Ranking variants of a minibinder against a ChsH2 zinc ribbon protein

The target was a ChsH2 rubredoxin-like zinc ribbon domain-containing protein from Alcaligenaceae.

Target sequence: MSIKVSQCCSCGHLVYPARLWCPACGHDQARAAAVEYAELQAWTVLPSRDGAPATVVATVRALPVGPVLVVRLEESPVQAGQRLSLFERDMDGQALPCARVLAEPQT

Starting binder sequence: SNHSMSKESIKELISILESMLAAVGKDPKKMEENFAKLEKLAEKPDAKEKVKDIIKNLKGIMKLKTDEEKKDQIEMLIKMVKIKFGVPN

The predicted pose of the binder on its target:
């Protein structure tokens, strides 16, 4: 499971979603880079109007080096710093960045 | 304070977020003012927990390297808030 971030072919800067021009250096060629995991920074639970399950909106940092992005989280997390699995969901012709909580390995 | 925000508080939140989006990279004083408005909104009992969470989300977004990246993520945050609370554009 992953999302595709855009990596500038010139300076290596990573962004999501893709842009026509690198926001760091202005280069117009980029490659897709797969990102599988993120670290949870913050979240808010948005309740549904009609009794549907609540939506969790989260700010996460893709590992190992970013970017930071807003995602839809499938479940309520327990604490900041939790590891998440990233994926895209296609909704109405748009990719929606999503995440789910991973069970942390014991250390 | 653990149930839905009032309609007035939701409208104010969205207004502040849209002002922040417009101010990114253009008006640092307006950005500071908008964070202060969010802190004041978080003093209201119906908004407290949700707005504090939104502020934490925004602080993470503001660490992005470029204004374009910040704008992209603030737009997504506004979209998710508007859709969830049923507020038209």
């Amino acid at each position: 499971m992953s999302i595709k971030v855009s990596q500038c072919c010139s300076c290596g800067h990573l962004v999501y979603p893709a842009r026509l021009w690198c926001p760091a250096c202005g280069h117009d060629q980029a490659r897709a880079a797969a990102v599988e995991y993120a670290e949870l920074q913050a979240w808010t639970v948005l309740p549904s109007r009609d009794g549907a399950p609540a939506t969790v909106v989260a700010t996460v940092r893709a590992l190992p080096v970013g970017p930071v992005l807003v995602v839809r989280l499938e479940e309520s997390p327990v604490q900041a710093g939790q590891r998440l699995s990233l994926f895209e969901r296609d909704m109405d012709g748009q990719a929606l960045p999503c995440a789910r909580v991973l069970a942390e390995p014991q250390t | 304070s653990n149930h839905s925000m009032s309609k007035e508080s939701i409208k104010e939140l969205i207004s502040i977020l849209e002002s922040m989006l417009a101010a990114v990279g253009k008006d640092p004083k307006k950005m500071e003012e908008n964070f202060a408005k969010l802190e004041k909104l978080a003093e209201k009992p119906d908004a407290k927990e949700k707005v504090k969470d939104i502020i934490k989300n925004l602080k993470g977004i503001m660490k992005l390297k470029t204004d374009e990246e910040k704008k992209d993520q603030i737009e997504m945050l506004i979209k998710m808030v508007k859709i969830k609370f049923g507020v038209p554009n």

All structures and outcomes here were computational predictions, assessed at the binding interface, and none was measured.

Step 1 was K84Q, in helix 4 of the binder. Lys84 had lain against target Leu46, Pro47, Ser48 and Thr55, hydrogen bonding to the serine and threonine. The variant was predicted to bind far more tightly than the starting design and became the incumbent, the design on which further mutations were made. Gln84 stayed against Leu46 and Thr55 and formed hydrogen bonds to the target backbone at Pro47 and Pro53. Binder Phe85 also gained contact with target Pro47 and Arg49, and the backbone of binder Lys50 bonded to target Thr44. A neutral amide probably suited the exposed backbone of this target loop, without the cost of partly burying a charge.

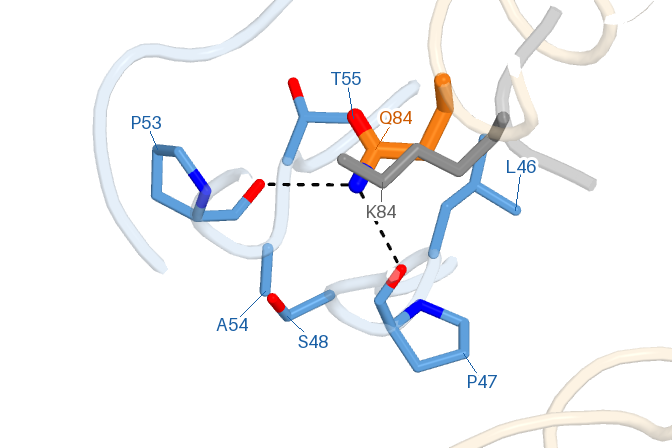
K84Q beside target Leu46, Pro47, Ser48, Pro53 and Thr55, with the old side chain in gray, the new one in orange and target residues in blue. These views use one predicted model apiece and draw its polar contacts as dashes; a bond that most other predictions lack is treated as absent in the text.

Step 2 was K50T in helix 3, where the lysine rested on target Pro47 besides making that backbone bond to Thr44. The mutation improved predicted affinity and was carried forward. Thr50 kept the Pro47 contact, while binder Met5, Asn57 and Val81 picked up target Pro47, Trp43 and Leu46, respectively. Since the gains lay elsewhere, the shorter side chain may have let the surrounding surfaces settle closer together.

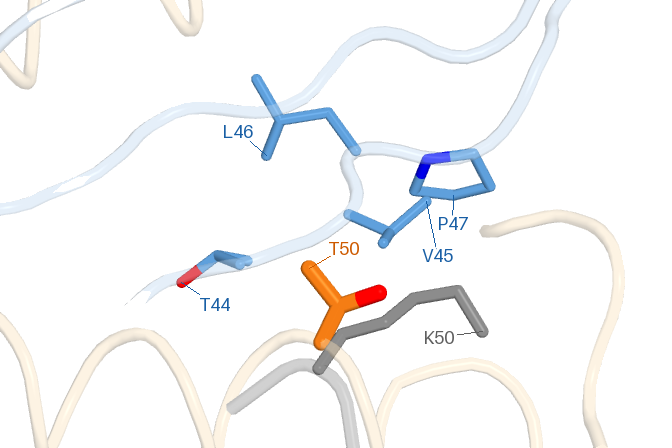
K50T with target Thr44, Val45, Leu46 and Pro47.

Step 3 was Q84D. In the incumbent, Gln84 touched target Leu46 and hydrogen bonded to Thr55 and the backbone of Pro47 and Pro53, while its own backbone bonded to target Arg49. Recognition of the target was predicted to deteriorate with this mutation, so glutamine stayed. Asp84 held on to Leu46 and Thr55 but lost the bonds to the loop, and binder Met5 left Pro47. Aspartate is shorter, charged and unable to donate a side-chain hydrogen bond, which likely made it a poor partner for backbone carbonyls.

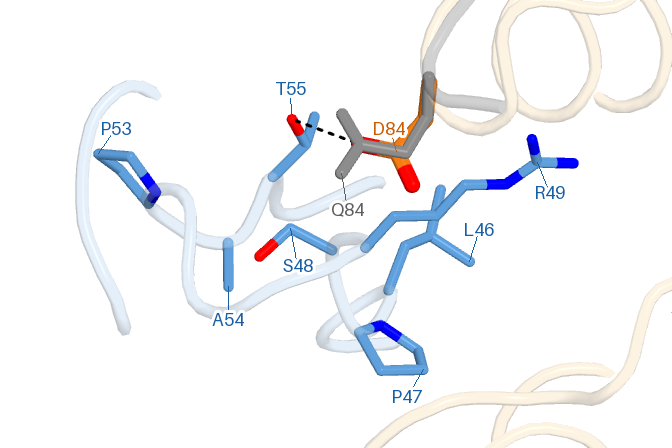
Q84D with target Leu46, Pro47, Arg49, Pro53 and Thr55.

Step 4, I61R, replaced a helix 3 isoleucine that sat against target Val70. With it in place, the modelled binder underperformed the incumbent by a wide margin, and the mutation was dropped. Arg61 hydrogen bonded to target Thr59 instead. Binder Asn57 lost its bond to the Thr59 backbone, and binder Lys65 and Thr66 came away from target His13 and Pro23, although binder Gln73 gained a bond to the backbone of target Val68. A long, charged side chain probably fitted this largely nonpolar spot badly and displaced its neighbours.

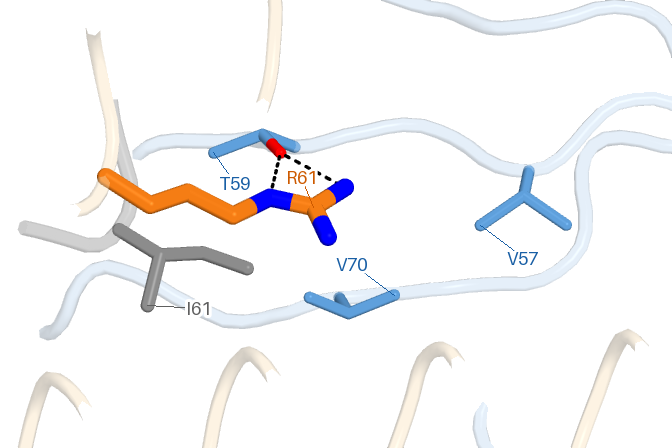
I61R with target Val57, Thr59 and Val70.

Step 5 was S4L, in the binder's N-terminal loop, where serine only grazed target Pro47 and Ser48. The complex was predicted to be about as tight as the incumbent's, and Ser4 remained. Leucine brushed the same residues just as lightly, so its extra hydrophobic surface apparently went unused.

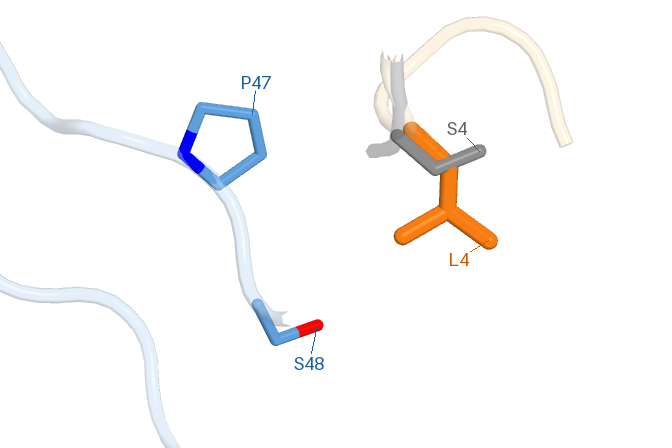
S4L with target Pro47 and Ser48.

Step 6 combined G60I and T66I. Gly60, in helix 3, had no lasting contact with the target, and Thr66, in the following loop, touched target Pro23. The pair improved computed affinity, and both mutations entered the incumbent. Ile60 lay against target Gln41, Ala42 and Thr59, while Ile66 covered target His13, Pro23 and Ala24. Binder Asn57 gained a bond to the backbone of target Trp43. In exchange, binder Ile61, Lys65 and Glu68 eased away from target Val70, His13 and Pro23, respectively. Burying more nonpolar surface plausibly outweighed those losses, but neither isoleucine was tried alone, so the credit belonged to the pair.

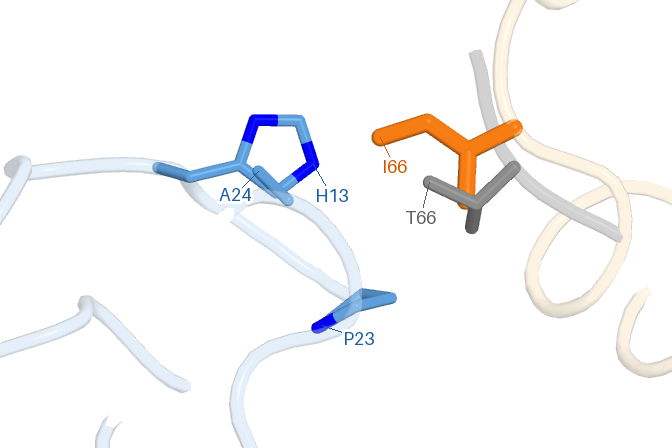
T66I with target His13, Pro23 and Ala24.

Step 7 paired E69L with M80S, both in helix 4. Glu69 had hydrogen bonded to target His13 and touched Val15 and Pro23, while Met80 had spread across target Val57, Val70, Val71, Arg72 and Pro97. Recognition was expected to deteriorate sharply, and neither mutation was kept. Leu69 reached only Val15, and Ser80 only Val57. The variant had given up a hydrogen bond and uncovered much of a hydrophobic patch, and either loss or both could have been responsible.

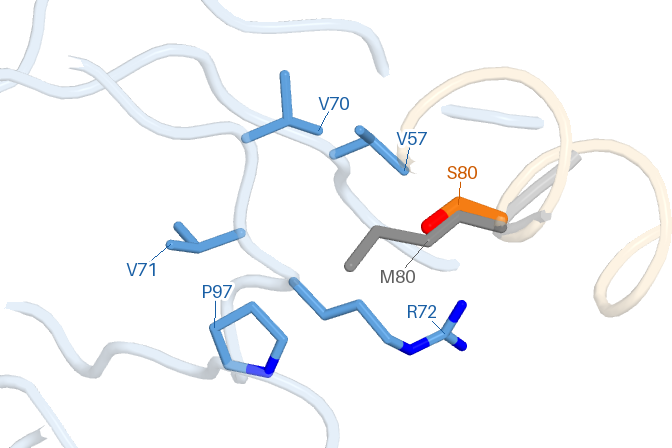
M80S with target Val57, Val70, Val71, Arg72 and Pro97.

Step 8 was Q84H, replacing the glutamine that leaned on target Leu46 and Thr55 and bonded to Thr55 and the backbone of Pro47 and Pro53. With histidine in place, the binder roughly matched the incumbent in the predictions, and Gln84 was retained. His84 bonded to Thr55 and the backbone of Leu46 and Pro47, and also touched target Ala54. Like glutamine, histidine can donate hydrogen bonds while uncharged, which may be why it could stand in.

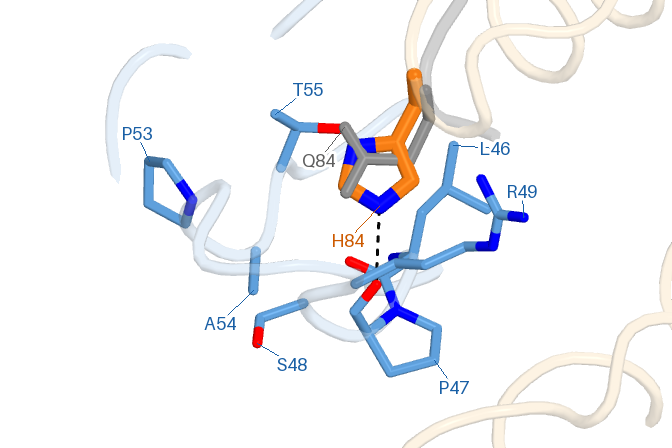
Q84H with target Leu46, Pro47, Pro53, Ala54 and Thr55.

Step 9, N89Q, changed the binder's C-terminal residue, which had no persistent partner on the target. The variant was predicted to bind about as tightly as the incumbent and was not adopted. Gln89 found no partner either, consistent with a conservative change outside the interface.

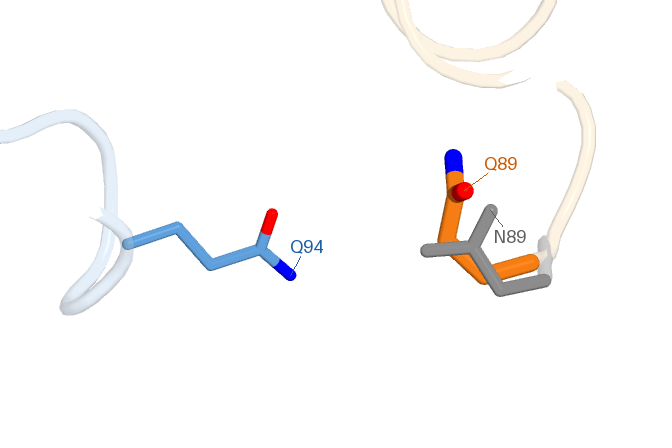
N89Q with target Gln94.

Step 10 was Q84M, again replacing the glutamine that lay on target Leu46 and Thr55 and bonded to the loop between them. The mutation weakened predicted affinity and was discarded. Met84 touched target Leu46, Thr55 and Arg72 but made no hydrogen bonds, and binder Phe85 lost target Arg49. Methionine is uncharged and close to glutamine in size, so the result suggested that polar bonding mattered here beyond simply filling the space.

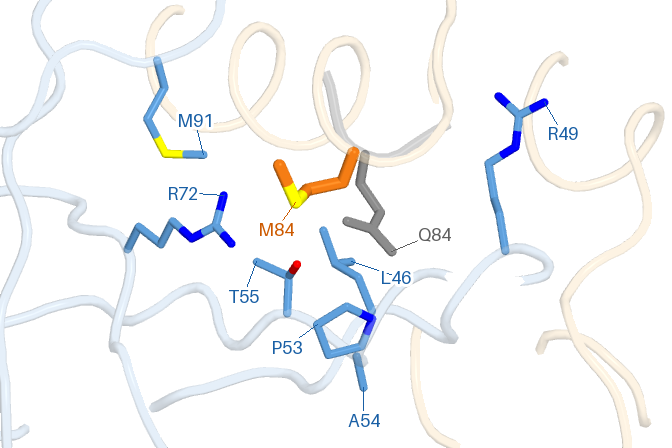
Q84M with target Leu46, Arg49, Thr55 and Arg72.

Step 11 was D53S in helix 3, where aspartate rested against target Thr44. Recognition was predicted to continue essentially unaltered, and Asp53 stayed. Ser53 kept the contact and added a hydrogen bond to Thr44. Such a bond may merely replace one to water, which would leave little net gain.

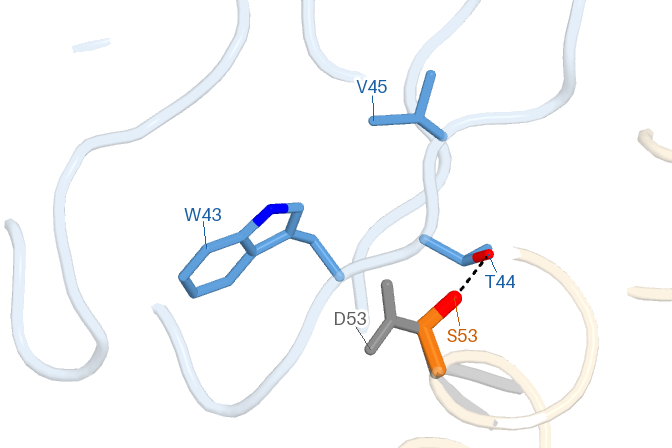
D53S with target Trp43, Thr44 and Val45.

Step 12, K79N, shortened a helix 4 side chain that touched and hydrogen bonded to target Gln94. The modelled binder ran about level with the incumbent, which kept Lys79. Asn79 only skimmed target Gln94 and Leu96, while binder Met80 gained contact with Leu96. Either the lysine's bond was worth little or the new packing offset its loss.

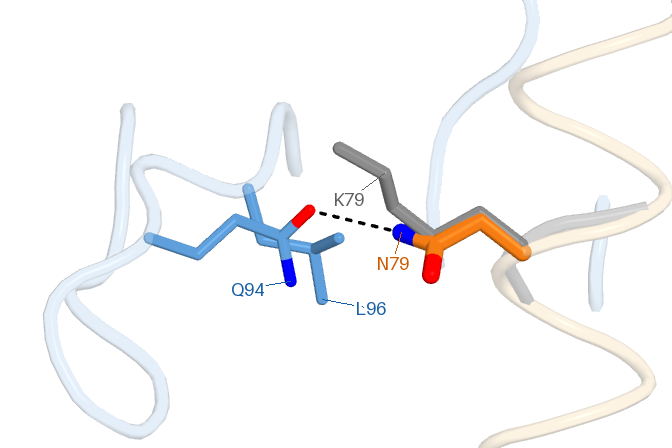
K79N with target Gln94 and Leu96.

Step 13 combined I61L and E69D. By then Ile61 made only glancing contact with target Thr59 and Val70, while Glu69 still bonded to target His13 and lay against His13, Val15 and Pro23. The computed complex was about as tight as the incumbent's, and the pair was set aside. Leu61 settled onto Thr59 and Val70, and Asp69 kept the His13 bond but lost the packing. Binder Glu68 regained target Pro23, and binder Ile60 lost target Ala42. Gains and losses may have cancelled, or both changes may have been too mild to matter.

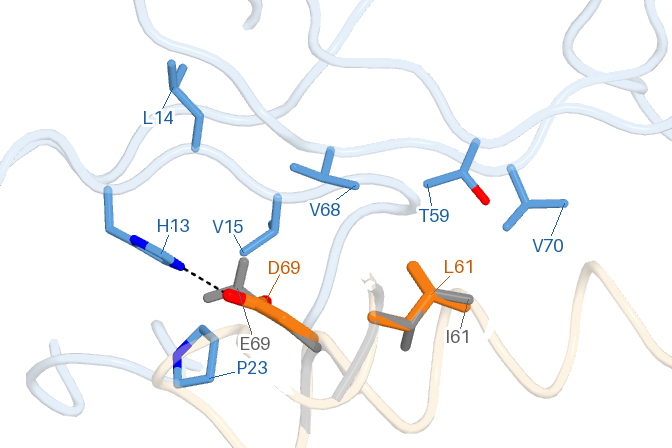
I61L and E69D with target His13, Val15, Pro23, Thr59 and Val70.

Step 14 paired S4M with I83Q. Ser4 lay at the fringe of target Pro47 and Ser48, and Ile83, in helix 4, scarcely reached target Asp92 and Leu96. The mutations left predicted affinity about as it was and were not kept. Met4 met target Arg49, Gln83 only brushed Leu96, and binder Met80 gained contact with Leu96. These peripheral contacts probably buried too little surface to count.

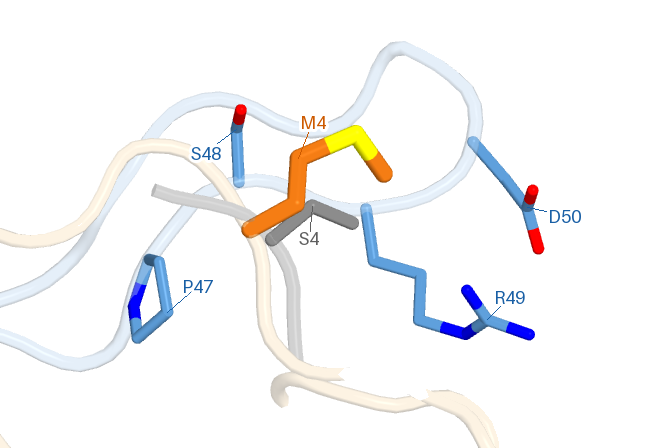
S4M with target Pro47, Ser48, Arg49 and Asp50.

Step 15 was S4W, at the same serine loosely adjoining target Pro47 and Ser48. Recognition was expected to stay much the same, and the incumbent stood. Even tryptophan made only faint contact with those residues, suggesting that this loop position had no pocket to fill.

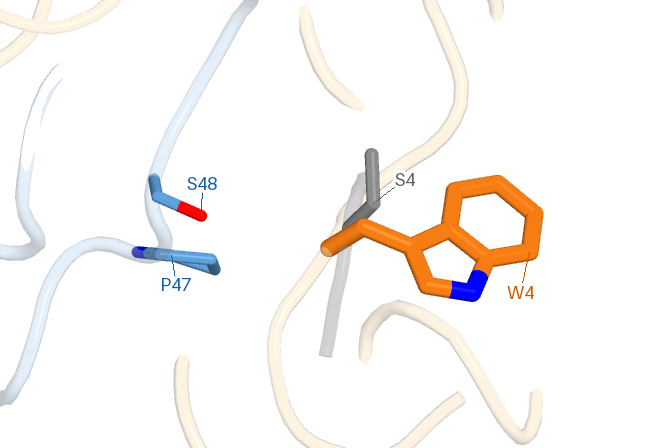
S4W with target Pro47 and Ser48.

Step 16 combined K56L and I83Y. Lys56, in helix 3, grazed target Ala42, as Ile83 did target Asp92 and Leu96. With both in place, the binder was predicted to roughly match the incumbent, and neither was carried forward. Leu56 made no stable contact, whereas Tyr83 lay against target Met91 and Asp92 and hydrogen bonded to the latter. The contacts did not explain why this brought no gain.

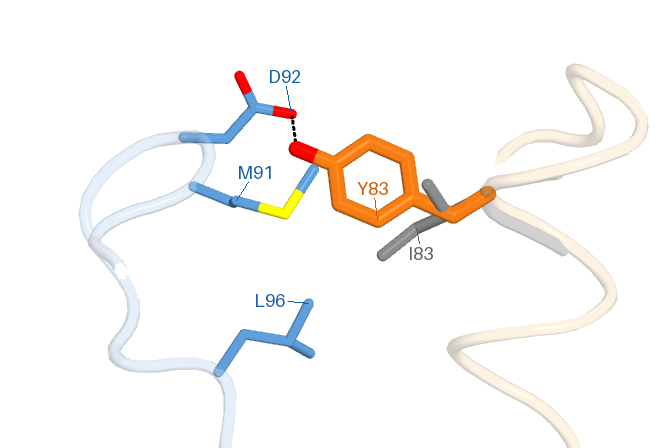
I83Y with target Met91, Asp92 and Leu96.

Step 17 was K56V alone, at the lysine that just reached target Ala42. The variant was computed to bind about as tightly as the incumbent, so Lys56 remained. Val56 was similarly marginal against Ala42, and binder Ile60 lost its contact with that alanine. Position 56 seemed too peripheral for a hydrophobic side chain to help.

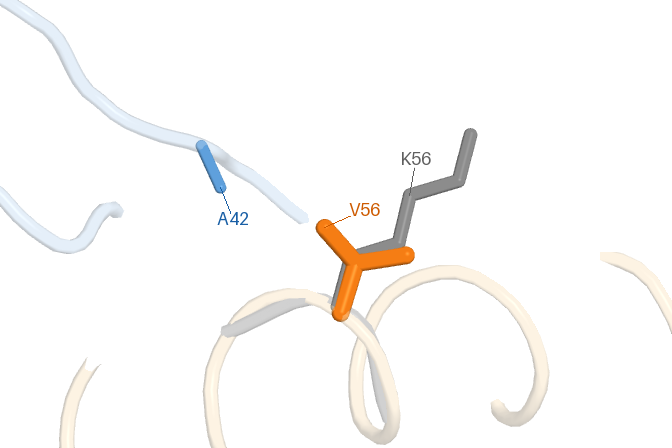
K56V with target Ala42.

Step 18 was N57S in helix 3. Asn57 touched target Ala42 and Trp43 and hydrogen bonded to the Trp43 backbone and to both the backbone and side chain of target Thr59. The mutation left predicted affinity essentially unchanged and was not adopted. Ser57 kept only the bond to the Thr59 side chain, and binder Ile60 lost Ala42. The contacts alone did not account for this tolerance, a reminder that a well-connected residue need not be an essential one.

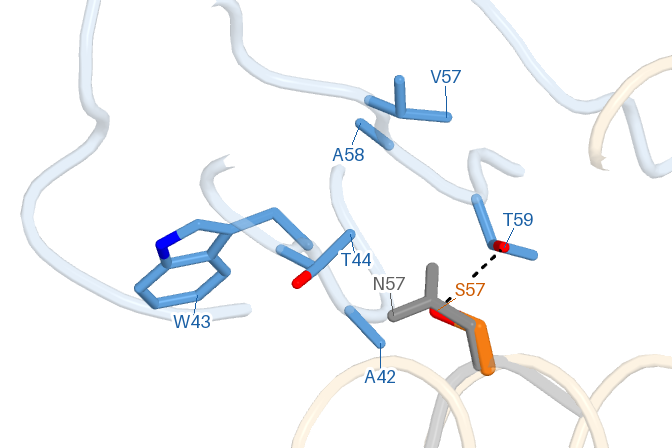
N57S with target Ala42, Trp43 and Thr59.

The best design overall was the incumbent from step 6, carrying K50T, G60I, T66I and K84Q. It ranked far above the starting design, and its interface was predicted with confidence.

Final binder sequence: SNHSMSKESIKELISILESMLAAVGKDPKKMEENFAKLEKLAEKPDAKETVKDIIKNLKIIMKLKIDEEKKDQIEMLIKMVKIQFGVPN

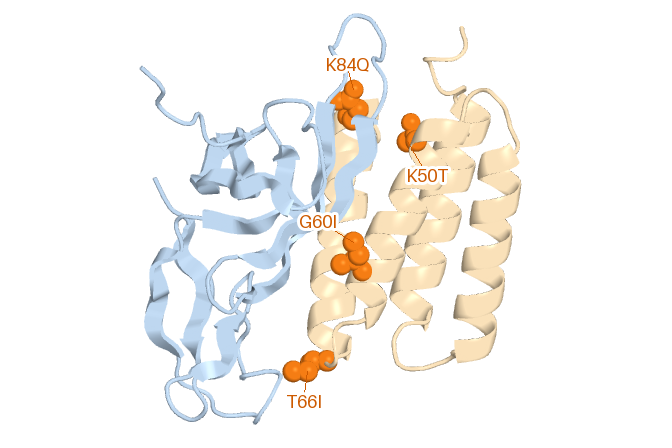
The whole final complex, with the target in pale blue, the binder in pale orange and side chains that differ from the start as orange spheres.

For this target, the predictions favored a binder that laid helices 3 and 4 across the target's strands and engaged the flanking loops. The clearest preference was at binder position 84, for an uncharged hydrogen bond donor, glutamine or histidine, able to reach the backbone around target Pro47. They also favored threonine over lysine at binder position 50, and isoleucines at 60 and 66 as a pair. The best designs had methionine at 80 over the target's Val57 and Val70 patch and an acidic residue at 69 bonding to target His13, although those two roles were not separated. Binder Asp72, in a salt bridge with target Arg19, and binder Gln73, Met76 and Phe85 also lined the interface but were never varied.

The predictions argued against lysine, aspartate or methionine at binder position 84, against arginine in place of an aliphatic residue at 61, and against making E69L and M80S together. The substitutions tried at binder positions 4, 53, 56, 57, 79, 83 and 89 made little predicted difference, even when they added contacts.